Minibinder design against a Pseudomonadota aldehyde dehydrogenase family protein

The site on this aldehyde dehydrogenase family protein from Pseudomonadota posed a mixed chemical problem. An exposed strand offered backbone groups for hydrogen bonding, but its side chains combined hydrophobic groups with positively charged arginines, and a loop and a helix lay alongside. All structures and outcomes described here were computed rather than measured.

Target sequence: MLNLKDPSLLKQAIFVNGAWSVPEGCGWIEVTNPSTGERVGRVPKAGRAETVEAIEGAERAFRPWAARPAGERAKVVKRWYDLIVEHVDDLALILTAEQGKPLAEARGEILYGAAFFEWFAEEAKRVYGEVLPAPQQGQRMLVLRQPIGVCAAITPWN

Starting minibinder, 63 residues: SPSRATVINRGGRIIIIADDDFEVKIERNKDGTRTITITDPDGNVHVATPDPLEDTEEVFERN

Predicted complex (target, then binder):
Amino acid sequence: MLNLKDPSLLKQAIFVNGAWSVPEGCGWIEVTNPSTGERVGRVPKAGRAETVEAIEGAERAFRPWAARPAGERAKVVKRWYDLIVEHVDDLALILTAEQGKPLAEARGEILYGAAFFEWFAEEAKRVYGEVLPAPQQGQRMLVLRQPIGVCAAITPWN
Amino acid sequence: SPSRATVINRGGRIIIIADDDFEVKIERNKDGTRTITITDPDGNVHVATPDPLEDTEEVFERN
């Protein structure tokens, strides 16, 4: 049993469209500690319907998110960084339990990941457009940047 | 050849190519989209409202 300062960080649900839930009648994926064999928890084995709902929810969120000024988006991402750092000890305990690595190494990995949130919160304010030399005399060429839409990241364990 | 303006919306970019005698105005809407207003030398007004989710190319020629 993990001795977390905030036990609610060990989620056994999916997060879709702003809410934690356990789909009706879902299967489960068991999570065990690879060093001890002890059970850490379980997560719902979400299927096609849950995936479609997640994509549709992201699409609905896309336009309001894109409409915010870059400085407002940066503040949200920076708040995410602050929360990761605030909970680093709990997150490290969960990571150690799930991966079986030493706690000090797990803590370093959590902070390493958090640093990307800090960095890219500032980079989000640096998405510039351009005024370019036109290929023909008597013309002007402008390039504006815009978001491309809903994206997915499917990453390996590490 | 007729003078013209082209608005290309592709991927993460809006590209505007306009002859110098066209007026180009770019406004950011409240929802984060952009309205591009192009006025030709005769005073005719053309409006493009690119959708980030659709690739488009619009050509506005002076008649």

In the starting model, the binder's second strand paired with the target strand, with the backbones of binder Ile14, Ile16 and Ala18 bonded to target Leu144, Leu142 and Arg140, respectively. Binder Gly12 and Asp20 extended the pairing to target Gln146 and Gly138. Each variant was built on, and compared with, the best design so far, called the baseline.

With Ile15→Thr/Asp31→Val, predicted binding improved. On the pairing strand, the smaller Thr15 still rested against target Met141 but no longer against Val143. Loop position 31 only grazed target Arg63 and Ala67 with either side chain. Elsewhere, binder Pro52 gained packing against target Pro147 and Ile148, while binder Asp51 lost its salt bridge to target Arg63. A better seating of that loop may have helped, but neither edit was isolated. Both entered the baseline.

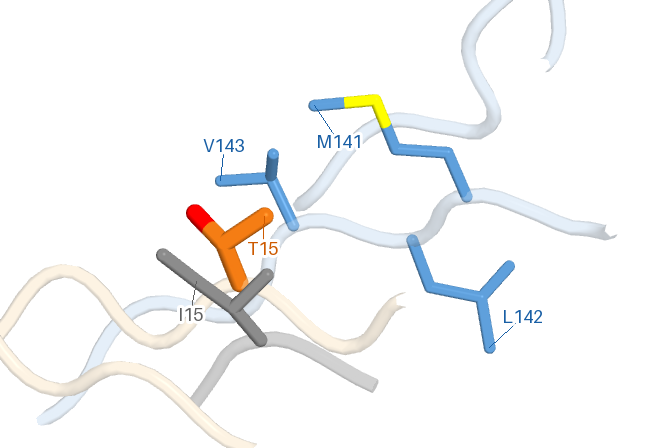
Ile15→Thr beside target Met141, Leu142 and Val143, with the old side chain gray, the new one orange and target residues blue. Throughout, dashed lines are the polar contacts of just the one model drawn; the text follows the consensus of the predictions, so the two can differ.

The Asp19→Glu/Pro50→Ser variant had a modelled affinity similar to the baseline's. The longer Glu19 kept its backbone bond to target Arg140 but lost the hydrogen bond to Gln139. The backbone of Ser50 bonded to target Gln146, which binder Asn9 released. These exchanges may have cancelled out, and the edits were not kept.

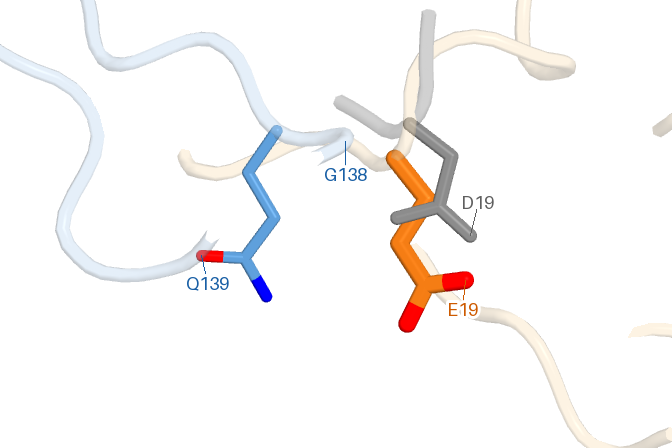
Asp19→Glu beside target Gly138 and Gln139.

Val24→Met was predicted to make little difference to binding. Methionine reached from the third strand to target Leu142, where valine had made no steady contact. However, binder Asn9 and Pro52 lost their contacts with target Gln146 and Pro147, respectively, perhaps offsetting the added packing. The baseline stood.

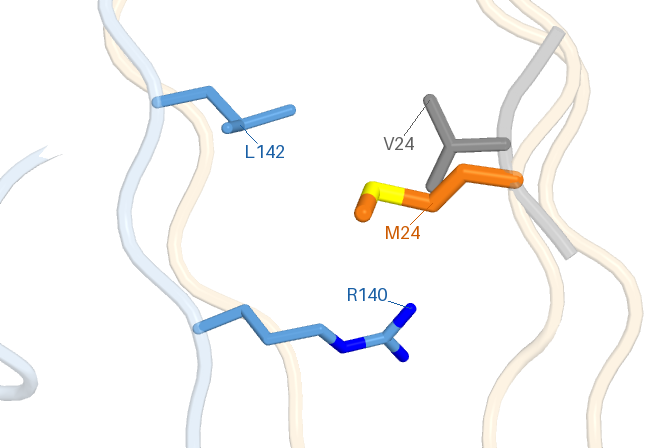
Val24→Met beside target Arg140 and Leu142.

With Arg13→Lys/Ile16→Asn/Ala18→Phe, computed binding suffered. Lys13 remained a positive charge near target Arg145, Asn16 added a hydrogen bond to the backbone of target Leu142, and Phe18 lay against target Arg140. Placing a polar amide near the target's leucines may have cost more than the new contacts returned, although the blame could not be divided. The variant was dropped.

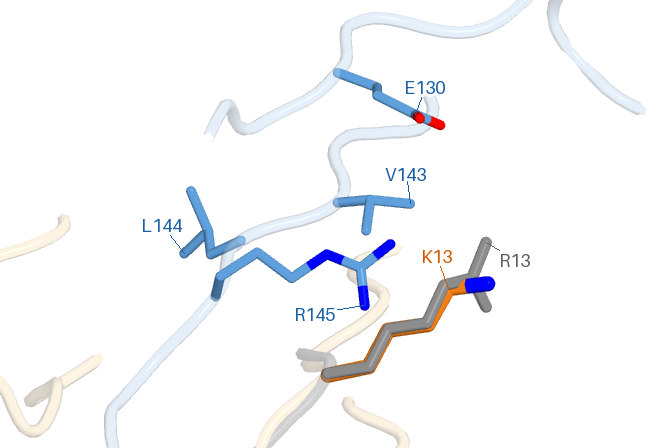
Arg13→Lys beside target Glu130, Val143, Leu144 and Arg145.

For Ile16→Phe/Pro52→Leu, expected affinity was far lower than the baseline's. Ile16 had paired with target Leu142, and Pro52 had nestled against target Gln146, Pro147 and Ile148. The variant could not be placed reliably on the target, so its contacts were unknown. Crowding by the aromatic ring and loss of proline's rigidity were possible causes. Neither edit was kept.

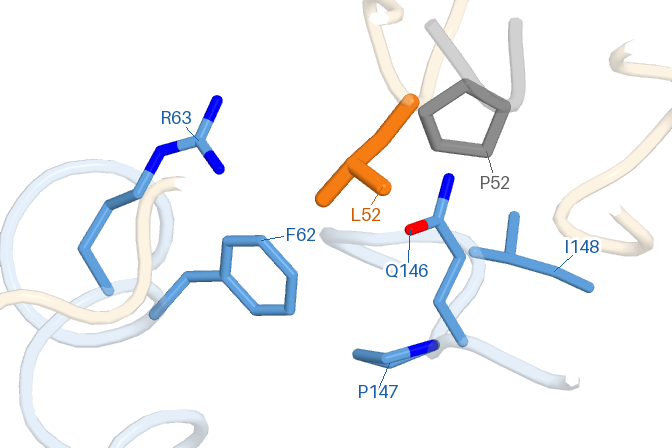
Pro52→Leu with target Phe62, Arg63, Gln146, Pro147 and Ile148.

Arg13→Ile/Ile16→Val/Asp19→Asn was expected to impair binding. Ile13 removed the like charge near target Arg145 but also gave up packing on Val143. Val16 preserved the backbone pairing with a smaller side chain, and Asn19 lost the hydrogen bond to target Gln139. Any relief of repulsion was apparently outweighed, and the baseline remained.

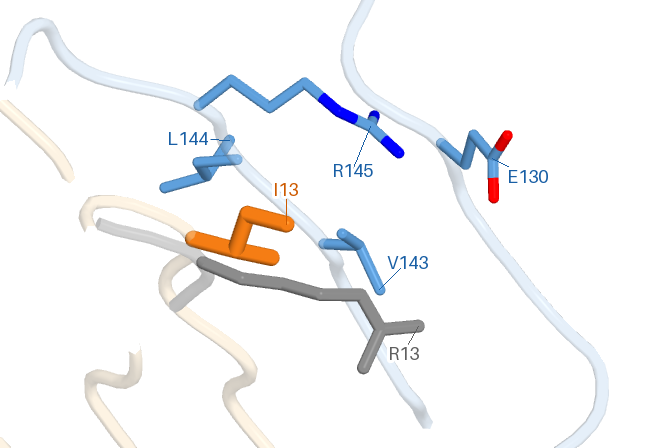
Arg13→Ile beside target Glu130, Val143, Leu144 and Arg145.

With Arg34→Thr, predicted binding was essentially unaffected. The fourth-strand arginine had hydrogen-bonded to the backbone of target Arg145, whereas the short threonine only brushed Leu144 and Gln146. That bond therefore seemed to contribute little on balance. The edit was not adopted.

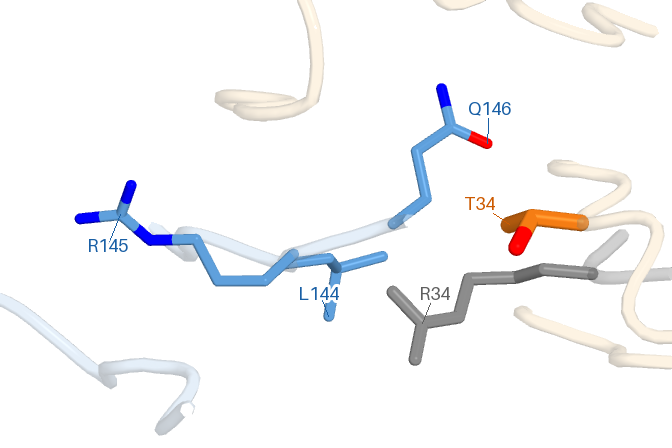
Arg34→Thr beside target Leu144, Arg145 and Gln146.

The Gly12→Asp variant had a higher computed affinity than the baseline. In the loop leading into the pairing strand, glycine had offered only a backbone bond to target Gln146. Aspartate kept it, added a salt bridge and a backbone hydrogen bond to target Arg145, and packed against Ile148. Charge complementarity was the likely reason for the gain. Asp12 joined the baseline.

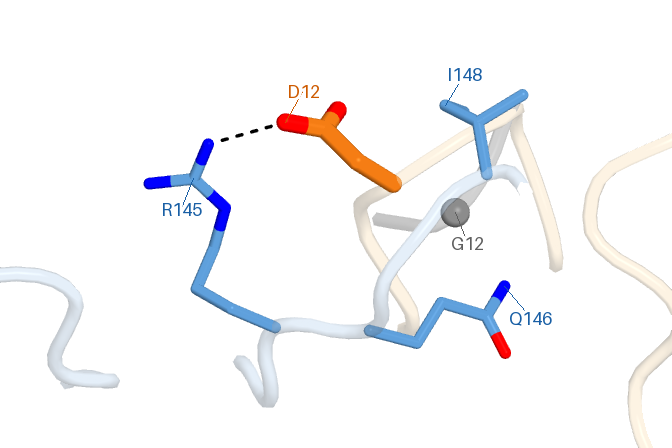
Gly12→Asp beside target Arg145, Gln146 and Ile148.

Ile14→Leu/Val24→Tyr was predicted to impair binding. Leu14 kept its backbone pairing but shifted its packing from target Gln146 to Leu144, while Tyr24 reached target Leu142. Binder Asp12 lost its backbone bond to target Arg145, and binder Asp20 its packing on target Gln139. The new shapes may have disturbed both ends of the paired strand. The edits were discarded.

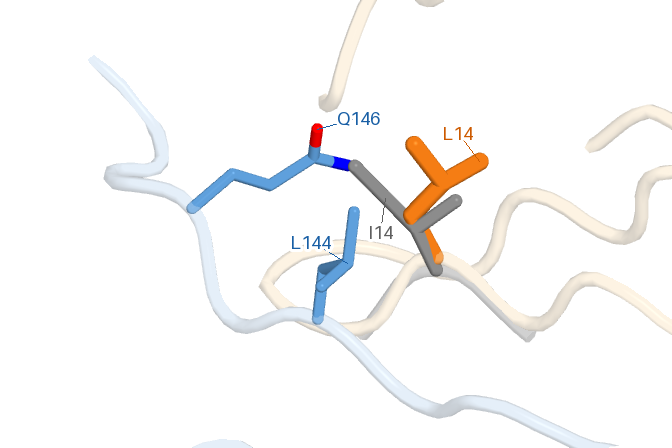
Ile14→Leu beside target Leu144 and Gln146.

With Asp12→Gly/Pro50→Ala, modelled binding weakened. Glycine gave up the salt bridge to target Arg145 and the packing on Ile148, and binder Asn9 and Gly11 lost their bonds to target Gln146. Position 50 scarcely met the target before or after, which pointed to the loss of Asp12 as the likelier cause. The baseline held.

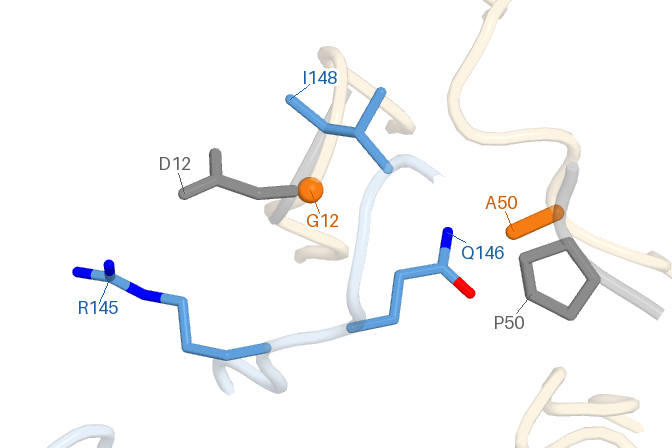
Asp12→Gly/Pro50→Ala beside target Arg145, Gln146 and Ile148.

For Ala18→Ser/Glu23→Arg/Thr49→Ile, predicted affinity was close to the baseline's. Ser18 kept the backbone pairing with target Arg140 and added a side-chain hydrogen bond to it, while binder positions 23 and 49 stayed out of steady contact. The new bond may merely have replaced bonds to water. None of the edits was carried forward.

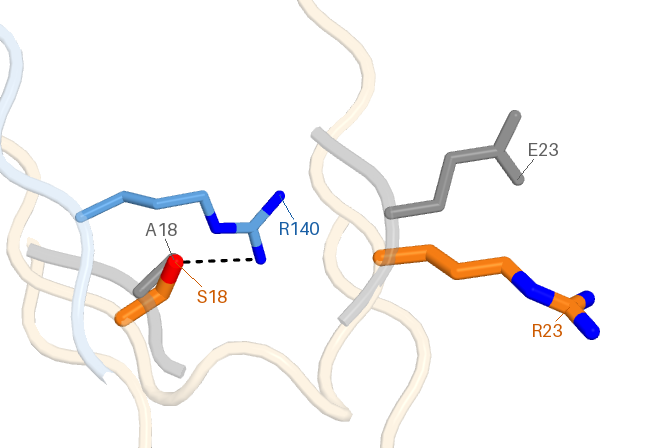
Ala18→Ser/Glu23→Arg with target Arg140.

Pro2→Arg made little difference to computed binding. Neither residue, in the binder's N-terminal loop, made lasting contact with the target. Binder Arg28 lost its bond to the backbone of target Ala66 at no evident cost. The baseline was unchanged.

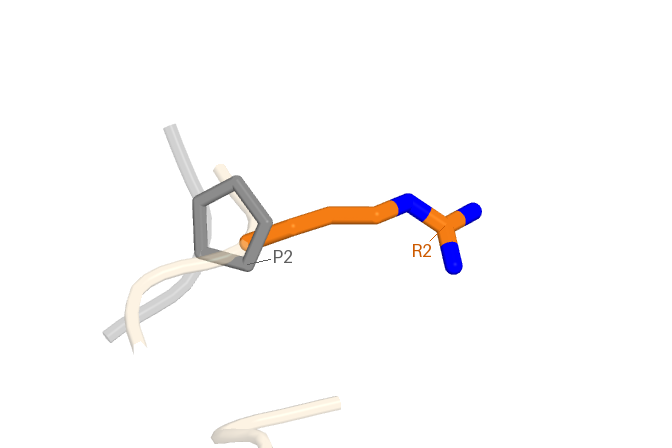
Pro2→Arg, with no target residue near enough to be drawn.

With Ile14→Gln/Ile16→Leu/Asp20→Trp, expected binding suffered. All three kept their backbone pairing, but Gln14 no longer packed against target Gln146. Trp20 traded the salt bridge to target Arg140 for packing against it and a bond to the backbone of Gln139. The lost charge pair or the changed strand side chains may have been responsible. The variant was set aside.

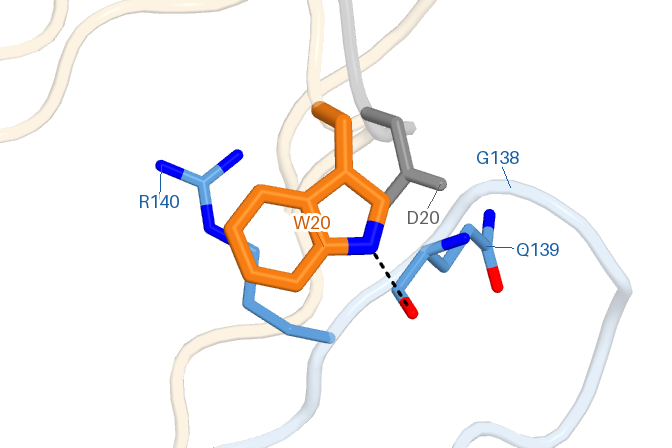
Asp20→Trp beside target Gly138, Gln139 and Arg140.

The Pro2→Arg/Val31→Ile/Arg34→Phe variant had a higher predicted affinity than the baseline. Ile31 extended valine's packing on the target helix from Arg63 to Ala66 as well. Phe34 gave up arginine's bond to the backbone of target Arg145, kept the contact with Leu144 and also lay against Gln146. Arg2 made no steady contact and had been neutral alone, so broader hydrophobic packing at 31, 34 or both was the plausible explanation. All three edits entered the baseline.

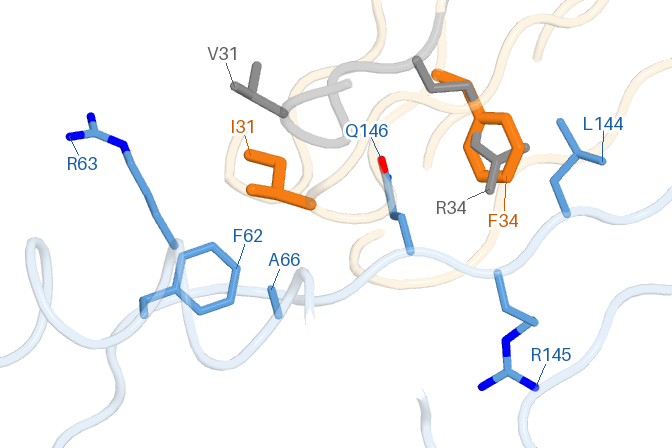
Val31→Ile/Arg34→Phe beside target Phe62, Arg63, Ala66, Leu144, Arg145 and Gln146, with the old binder laid onto the new pose.

Ala18→Tyr/Ile31→Glu/Phe34→Leu was predicted to impair binding severely. No dependable complex emerged, so contacts could not explain the loss. Tyrosine may have crowded the pairing at target Arg140, while the other edits replaced side chains that had rested on the target helix and Leu144. The baseline stood.

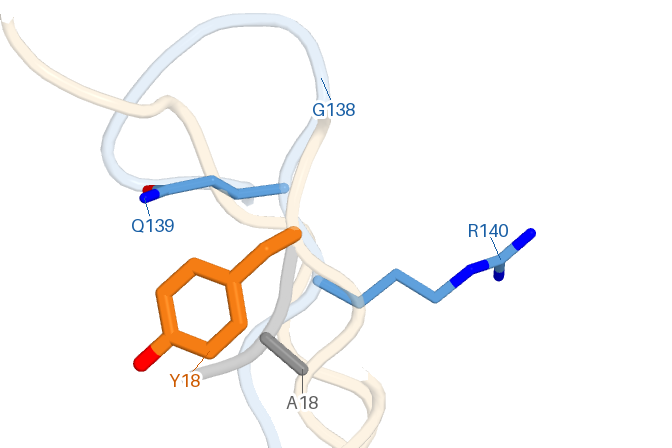
Ala18→Tyr beside target Gly138, Gln139 and Arg140, with the variant laid onto the earlier design's pose.

With Asp12→Gly/Ile14→Val/Thr15→Ile, modelled binding weakened. Gly12 again forfeited the salt bridge to target Arg145, the shorter Val14 lost its packing on target Leu144, and Ile15 met target Met141 as threonine had. The loss of Asp12 probably contributed, in line with its earlier variants. The edits were not kept.

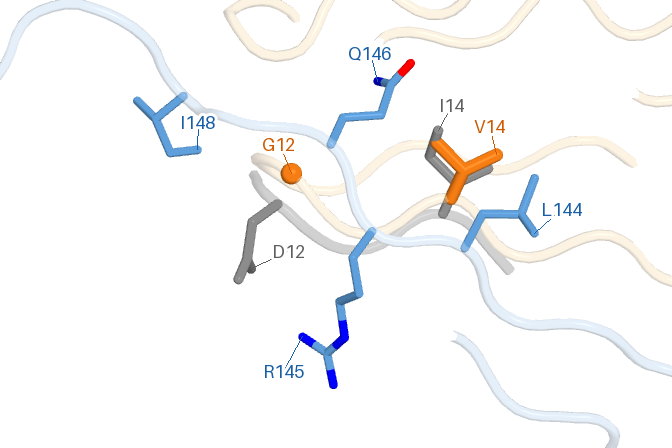
Ile14→Val/Asp12→Gly beside target Leu144, Arg145, Gln146 and Ile148.

The best design overall carried Pro2→Arg/Gly12→Asp/Ile15→Thr/Asp31→Ile/Arg34→Phe. Its interface was confidently modelled, and its predicted binding was far better than that of the starting design.

Final minibinder: SRSRATVINRGDRITIIADDDFEVKIERNKIGTFTITITDPDGNVHVATPDPLEDTEEVFERN

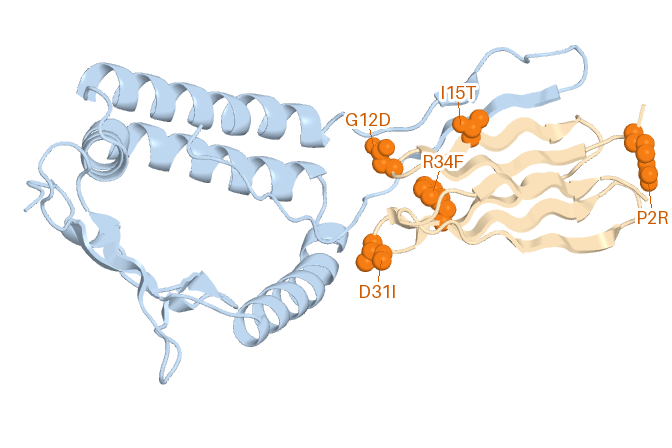
The final complex, with the target pale blue, the binder pale orange and side chains that differ from the start as orange spheres.

The predictions favored a binder whose backbone paired with the target from Gly138 to Gln146, with an aspartate at each end: binder Asp12 against target Arg145, the best-supported gain, and binder Asp20 against target Arg140. Between them they favored isoleucine at binder positions 14 and 16. Every variant replacing either fared worse, although always alongside other edits. Around the strand, they favored hydrophobic side chains, with binder Ile31 on the target helix, Phe34 on target Leu144 and Gln146, and Pro52 on target Gln146 and Ile148. They argued against glycine at binder position 12 and, less certainly, against aromatic bulk at 16, 18 or 20. Extra packing from position 24 or an added hydrogen bond from position 18 brought no predicted benefit.